Biochemist: The site on this Pseudomonas histidine kinase is mostly helical, with aromatic and aliphatic side chains lying among charged ones. How does a nanobody cover the greasy parts while accommodating polar groups that would otherwise face water?

The target, possibly a single domain of the kinase, is: MEGEYPTLLDVFLTDSENRISRLRQLMGASVFDLQELSMLAHSFKGSSSNMGALRLADLCRELEERSRRADSSGLGELLAALDLEYSTVRRLFDAERQFFTAHP

The starting nanobody is: QVQLVESGGGMVQPGGSLRLSCAASGFLSSIISISWVRRAPGKGPEWVSTIFLASGNTNYADSVKGRFTISRDNAKNTLYLQMNSLKPEDTALYYCAALDYVELKRHWGQGTQVTVSS

A model of the two together, with the target as the first chain:
Amino acid sequence: MEGEYPTLLDVFLTDSENRISRLRQLMGASVFDLQELSMLAHSFKGSSSNMGALRLADLCRELEERSRRADSSGLGELLAALDLEYSTVRRLFDAERQFFTAHP
Amino acid sequence: QVQLVESGGGMVQPGGSLRLSCAASGFLSSIISISWVRRAPGKGPEWVSTIFLASGNTNYADSVKGRFTISRDNAKNTLYLQMNSLKPEDTALYYCAALDYVELKRHWGQGTQVTVSS
Repeated sequence: MEGEYPTLLDVFLTDSENRISRLRQLMGASVFDLQELSMLAHSFKGSSSNMGALRLADLCRELEERSRRADSSGLGELLAALDLEYSTVRRLFDAERQFFTAHP
Repeated sequence: QVQLVESGGGMVQPGGSLRLSCAASGFLSSIISISWVRRAPGKGPEWVSTIFLASGNTNYADSVKGRFTISRDNAKNTLYLQMNSLKPEDTALYYCAALDYVELKRHWGQGTQVTVSS
């Protein structure tokens, strides 16, 4: 009945939502936890690359690099770009997931 | 616009092999992955395998792992599905489907029939 593909997409989307939510929290703090930002960006880069979301992965790479060198300039704009790119990926993957779960 | 043409289907005895081809043409730069999907008589679409074009990562449904291999010939914009140790339950119409990041939709081929029977 089920294939692994809807589960693969679901896990990716769920993990991505959690990471973005945490990134928003960290970026809203008065002092940035750059170590946690870098760790989240690194893991998000990895999962995005594995799923072919290469533009998302590149944004995560940039966030990781800036966090590692303690460069807070432009992080708000980078997060906004990441949000926009993720929304595109989510729309695509969510439709893909729904297609295979709705068609027995 | 993206066009996909499957070929290579046919009739084969249980235990046999077939290799399906999916020839892709058009504006392929926006395609992030291509999947093999099958539809058996009276059933909905069943995912078989996916290759992510930039990374080369491949994934397989449990029902075909170890028997089917997805691969790509970049020079010809062609994907293959090598199907070994075929079983009657693999009988289906096999489609390739391309996931388009710009159009935000899936492009389908017309399908190629695989029939496994004695």

Structural biologist: We can compare candidates, each made from and judged against the best design so far, the incumbent. All structures and effects here come from computation, so they are plausible but untested. Numbering runs sequentially along each chain and follows no antibody scheme.

Biochemist: What does S33→G do in the binder's CDR1?

Structural biologist: Computed binding is about the same, so the starting design stays. Serine only grazes target Y5 and glycine makes no lasting contact, so there seems little to lose.

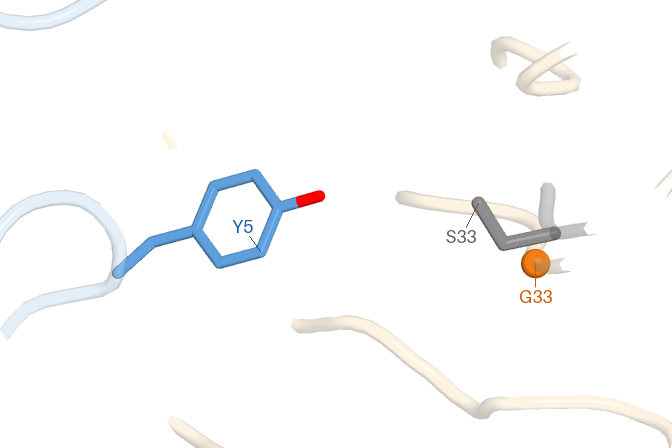
S33→G beside target Y5, with the old side chain in gray, the new in orange and target residues in blue. The close-ups each come from a single predicted structure, whose polar contacts are dashed; the description keeps to bonds found in a majority of the models.

Biochemist: And R106→K in CDR3?

Structural biologist: It comes out level in the prediction, and arginine stays. Either residue forms a salt bridge with target E96 and lies against target F99, so a long, positive side chain of either kind appears to serve.

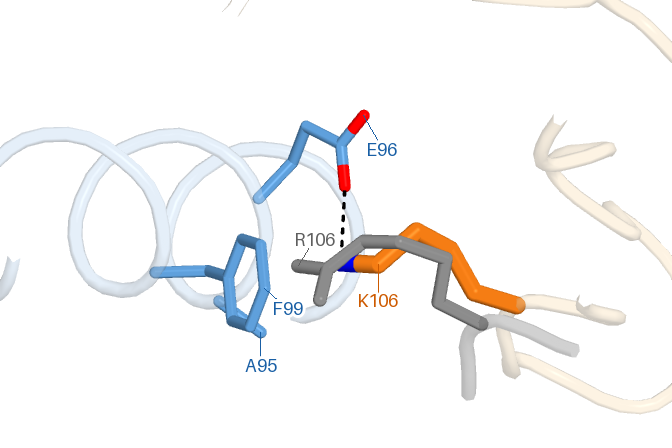
R106→K with target A95, E96 and F99.

Biochemist: What about F52→I in CDR2?

Structural biologist: That is predicted to stabilize the complex, and it becomes the incumbent. Both side chains rest against target M51, while the binder's framework W47 gains contact with target P6. The smaller, branched isoleucine may let the surrounding surfaces settle together.

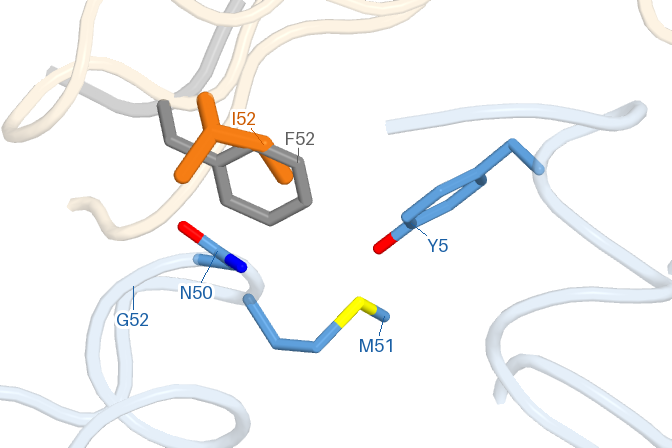
F52→I with target Y5, N50, M51 and G52.

Biochemist: How does V102→D/L104→E in CDR3 fare?

Structural biologist: Computed binding goes up, and both mutations are carried forward. Valine has no stable partner, whereas aspartate pairs with target R55. Leucine touches target T88, whereas glutamate forms a salt bridge with target R91. Matching these positive charges plausibly helps, though this candidate cannot apportion the credit.

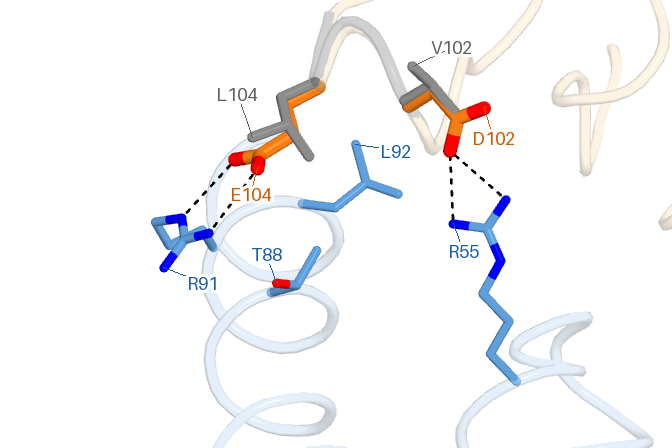
V102→D/L104→E with target R55, T88, R91 and L92.

Biochemist: What happens with S33→P/I52→N, in CDR1 and CDR2?

Structural biologist: It is a large predicted loss. In the incumbent, S33 brushes target Y5 and I52 meets target M51, but this candidate cannot be placed reliably, so its contacts are unknown. Proline could distort its loop, and asparagine could be too polar beside methionine.

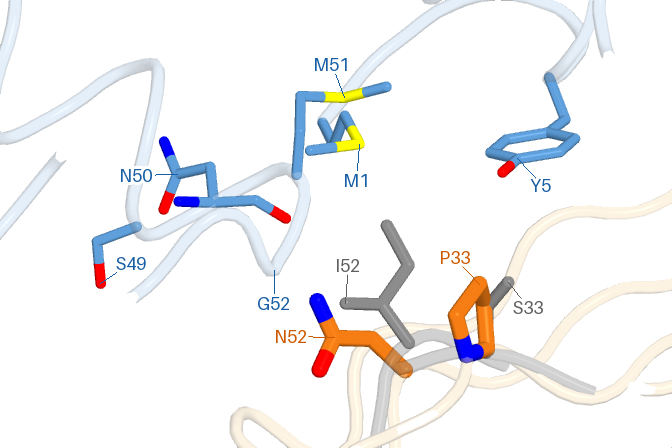
S33→P/I52→N laid onto the incumbent's pose, with target Y5, N50, M51 and their neighbors.

Biochemist: And I52→F/N57→I, both in CDR2?

Structural biologist: The prediction is essentially unchanged, so the incumbent holds. Phenylalanine reaches target L8 as well as M51. Binder N57 touches target M1 and hydrogen-bonds to the backbone of target N50; isoleucine simply leans on N50, while binder S55 takes up a bond to that backbone. These new contacts may offset the return to phenylalanine.

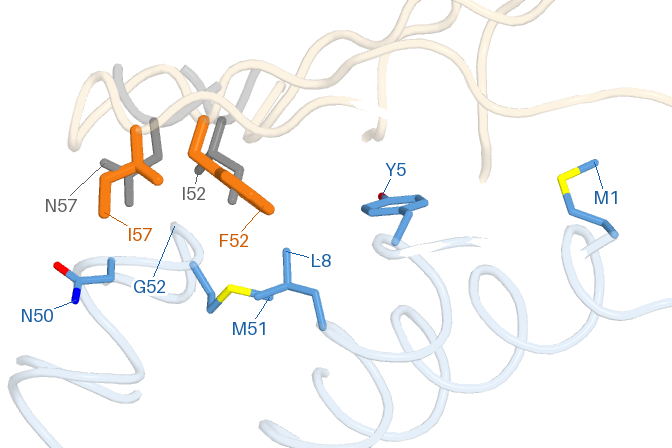
I52→F/N57→I with target M1, Y5, L8, N50, M51 and G52.

Biochemist: What does L99→P/D102→V do in CDR3?

Structural biologist: It is predicted to destabilize the complex greatly. Binder L99 nestles against target L92, F93 and E96, and proline loses F93. Valine gives up the salt bridge to target R55, and contacts shift elsewhere too. Poorer packing, a constrained backbone and the missing charge could all contribute.

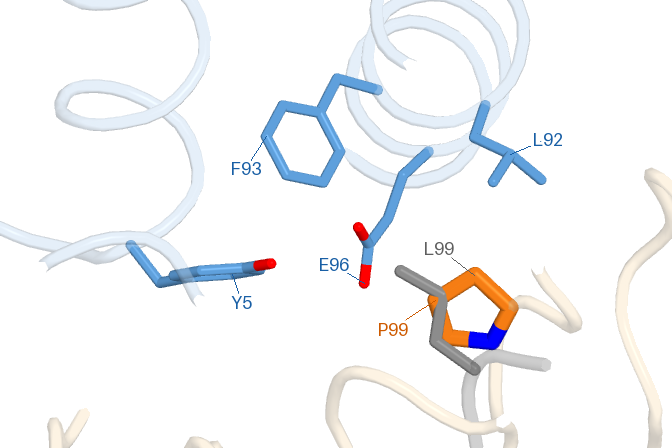
L99→P with target Y5, L92, F93 and E96.

Biochemist: How about I52→L alone?

Structural biologist: Computed binding goes down. Leucine still touches target M51, but binder N57 loses its hydrogen bond to the target N50 backbone. Since the side chains are isomers, shape is the likely cause: isoleucine branches closer to the backbone.

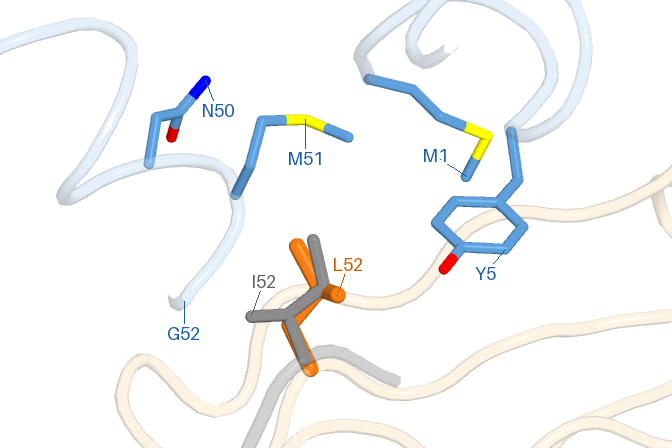
I52→L with target M1, Y5, N50, M51 and G52.

Biochemist: And I52→F/D102→S?

Structural biologist: That comes out behind in the prediction. Phenylalanine again adds target L8 to its M51 contact, but binder W47 leaves target P6, and serine does not replace aspartate's pairing with target R55. Either mutation could be responsible.

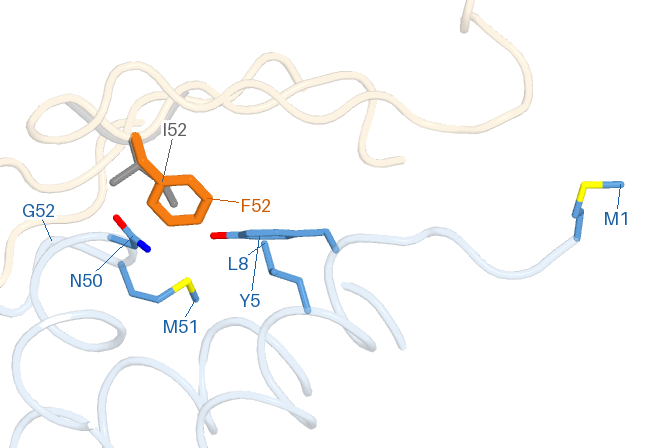
I52→F with target M1, Y5, L8, N50, M51 and G52.

Biochemist: What follows from I52→L/S55→I in CDR2?

Structural biologist: A predicted loss. Leucine sits against target Y5 instead of M51. At binder position 55, serine only skims target S49 and N50, while isoleucine makes fuller contact with N50. Binder N57 loses its bond to the target backbone, and the added packing evidently does not rescue the leucine variant.

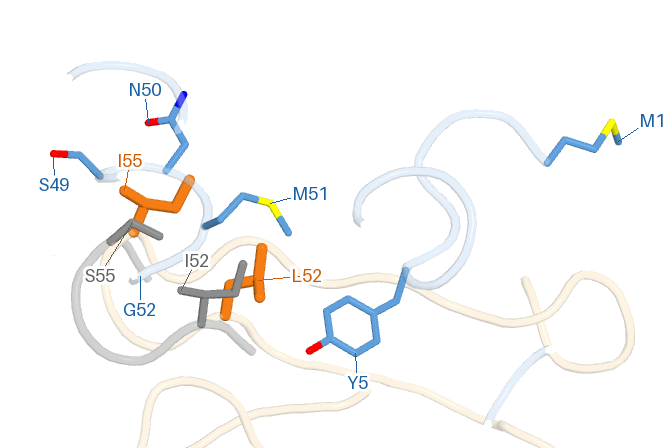
I52→L/S55→I with target Y5, S49, N50, M51 and their neighbors.

Biochemist: What about N57→L by itself?

Structural biologist: Computed binding holds steady, and asparagine stays. Leucine keeps the contact with target M1, but its side chain cannot hydrogen-bond to the target N50 backbone. Binder S55 does so instead, which may explain why the mutation is tolerated.

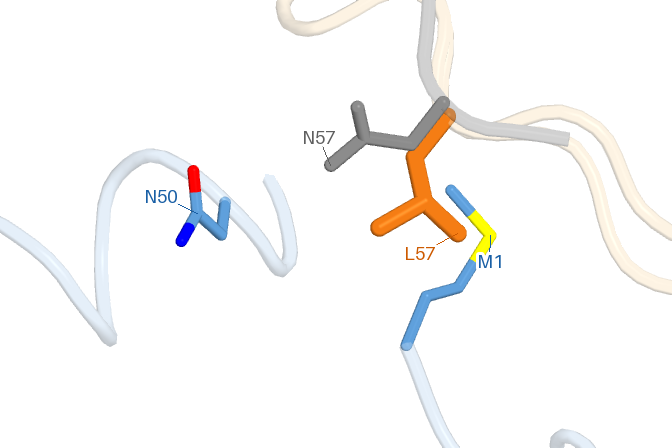
N57→L with target M1 and N50.

Biochemist: And D102→G?

Structural biologist: This is predicted to destabilize the complex. The salt bridge to target R55 disappears, glycine finds no steady partner, and binder N57 loses its bond to target N50. The single mutation supports aspartate here, although glycine's added flexibility may matter alongside the lost charge.

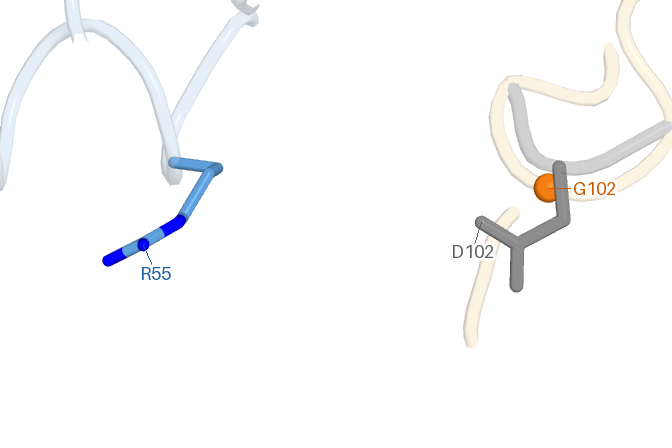
D102→G with target R55.

Biochemist: How does I52→L/N57→R compare?

Structural biologist: It falls behind the incumbent in the prediction. Leucine again meets target Y5 in place of M51, and arginine trades asparagine's contacts with target M1 and N50 for L8. Binder A54 also leaves target L54. Leucine alone is already unfavorable, so arginine's share is unclear.

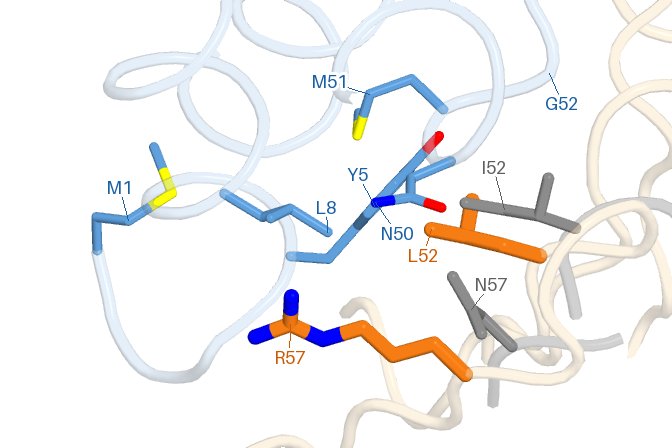
I52→L/N57→R with target M1, Y5, L8, N50, M51 and G52.

Biochemist: What does I52→T do?

Structural biologist: Computed binding drops sharply. Where isoleucine presses against target M51, threonine makes only glancing contact with target N50, M51 and G52, and binder N57 loses its bond to the target backbone. Threonine branches like isoleucine but is smaller and polar, which suggests the position needs hydrophobic bulk as well as shape.

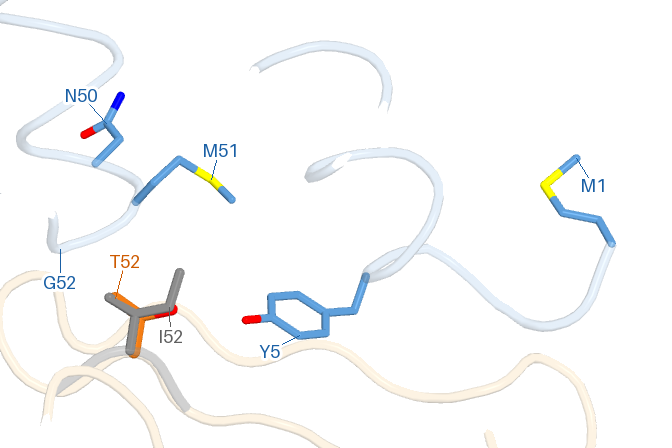
I52→T with target M1, Y5, N50, M51 and G52.

Biochemist: And T50→S, also in CDR2?

Structural biologist: That gives a predicted loss. Both residues contact target Y5, and binder S33 even gains a hydrogen bond to it, while the bond to the target N50 backbone passes from binder N57 to S55. The contacts do not clearly explain the result; threonine's methyl group may fill useful space.

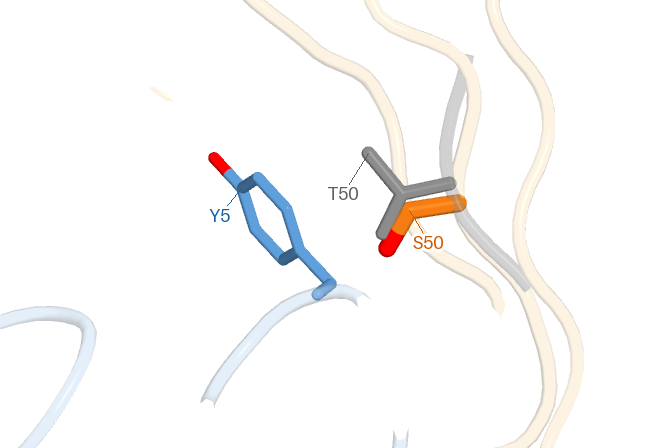
T50→S with target Y5.

Biochemist: What happens with Y101→H in CDR3?

Structural biologist: It comes out ahead in the prediction and becomes the incumbent. Histidine keeps tyrosine's hydrogen bond to target E85 and its contacts with target T88 and L92, but gives up target R55 and V89. Elsewhere, binder I32 gains target G52 and binder N59 gains target E4, while binder D102 loses its salt bridge to R55. The smaller ring may seat more easily, though the contacts alone do not account for the gain.

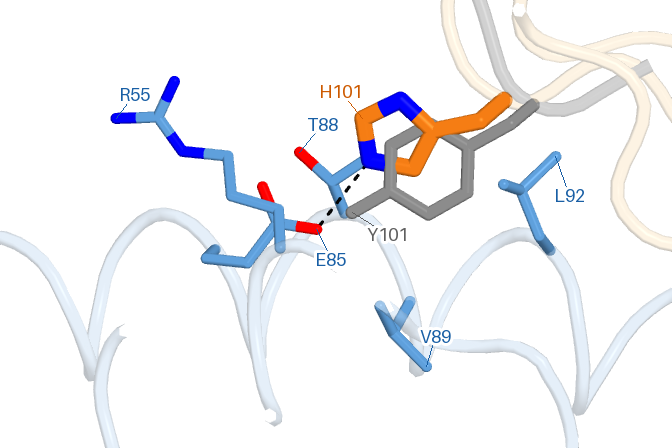
Y101→H with target R55, E85, T88, V89 and L92.

Biochemist: How about S35→N in CDR1?

Structural biologist: The prediction is a tie, so serine stays. Both residues touch target F100, and asparagine adds a hydrogen bond to target E96. That bond may only repay the cost of stripping water from the polar groups.

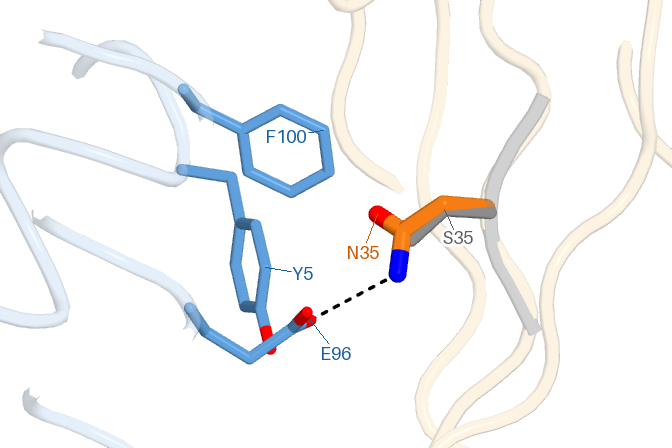
S35→N with target Y5, E96 and F100.

Biochemist: And S35→N/T50→V?

Structural biologist: Computed binding shows no clear change, and the incumbent remains. Asparagine again touches target F100 and bonds to E96, valine takes threonine's place against target Y5, and binder D102 regains target R55. Valine resembles threonine in shape, so with the serine result this hints that branching matters more than the hydroxyl at binder position 50.

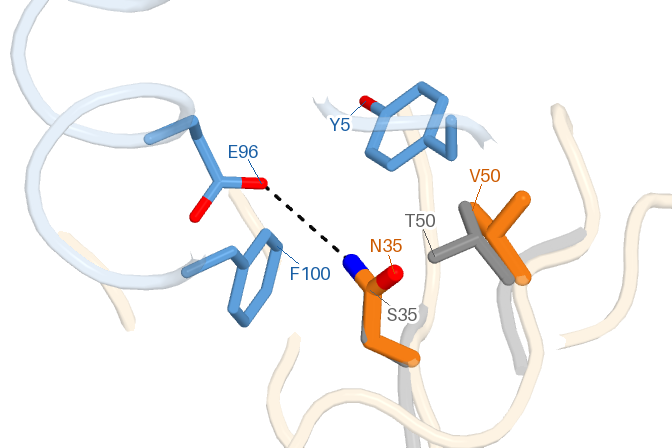
S35→N/T50→V with target Y5, E96 and F100.

Biochemist: Which design is best overall?

Structural biologist: The one carrying F52→I/Y101→H/V102→D/L104→E. It comes out far ahead of the start in the prediction, with a confidently modelled interface.

Its sequence is: QVQLVESGGGMVQPGGSLRLSCAASGFLSSIISISWVRRAPGKGPEWVSTIILASGNTNYADSVKGRFTISRDNAKNTLYLQMNSLKPEDTALYYCAALDHDEEKRHWGQGTQVTVSS

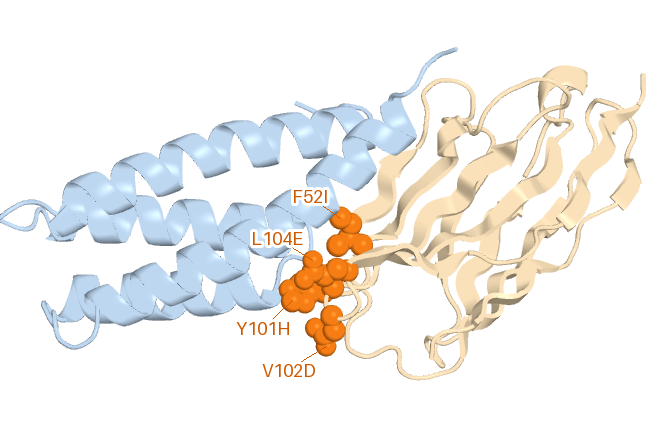
The whole final complex, with the target pale blue, the binder pale orange and the side chains of F52→I/Y101→H/V102→D/L104→E as orange spheres.

Biochemist: So what does this target want from a binder?

Structural biologist: The predictions favor hydrophobic cover for its aromatic residues. Binder V37, P45, W47 and W108 together cover target Y5, F99 and F100, while binder I32 and L99 meet target F93. Of these only L99 is varied, so the others' roles rest on modelled contacts. In CDR2, the preference is for isoleucine at position 52 against target M51, and a small branched residue at 50 against target Y5.

Around that core, the predictions favor histidine at binder position 101 by target E85, and acids at 102 and 104 near target R55 and R91, though the R55 pairing is absent from the best design. Arginine or lysine at 106 suits target E96. Binder positions 33, 35 and 57 tolerate some change, and an extra hydrogen bond need not raise computed binding.

They disfavor leucine, phenylalanine alone and especially polar residues at binder position 52, along with serine at 50 and glycine at 102. Proline at 33 or 99 also looks risky, although each appears only alongside another mutation.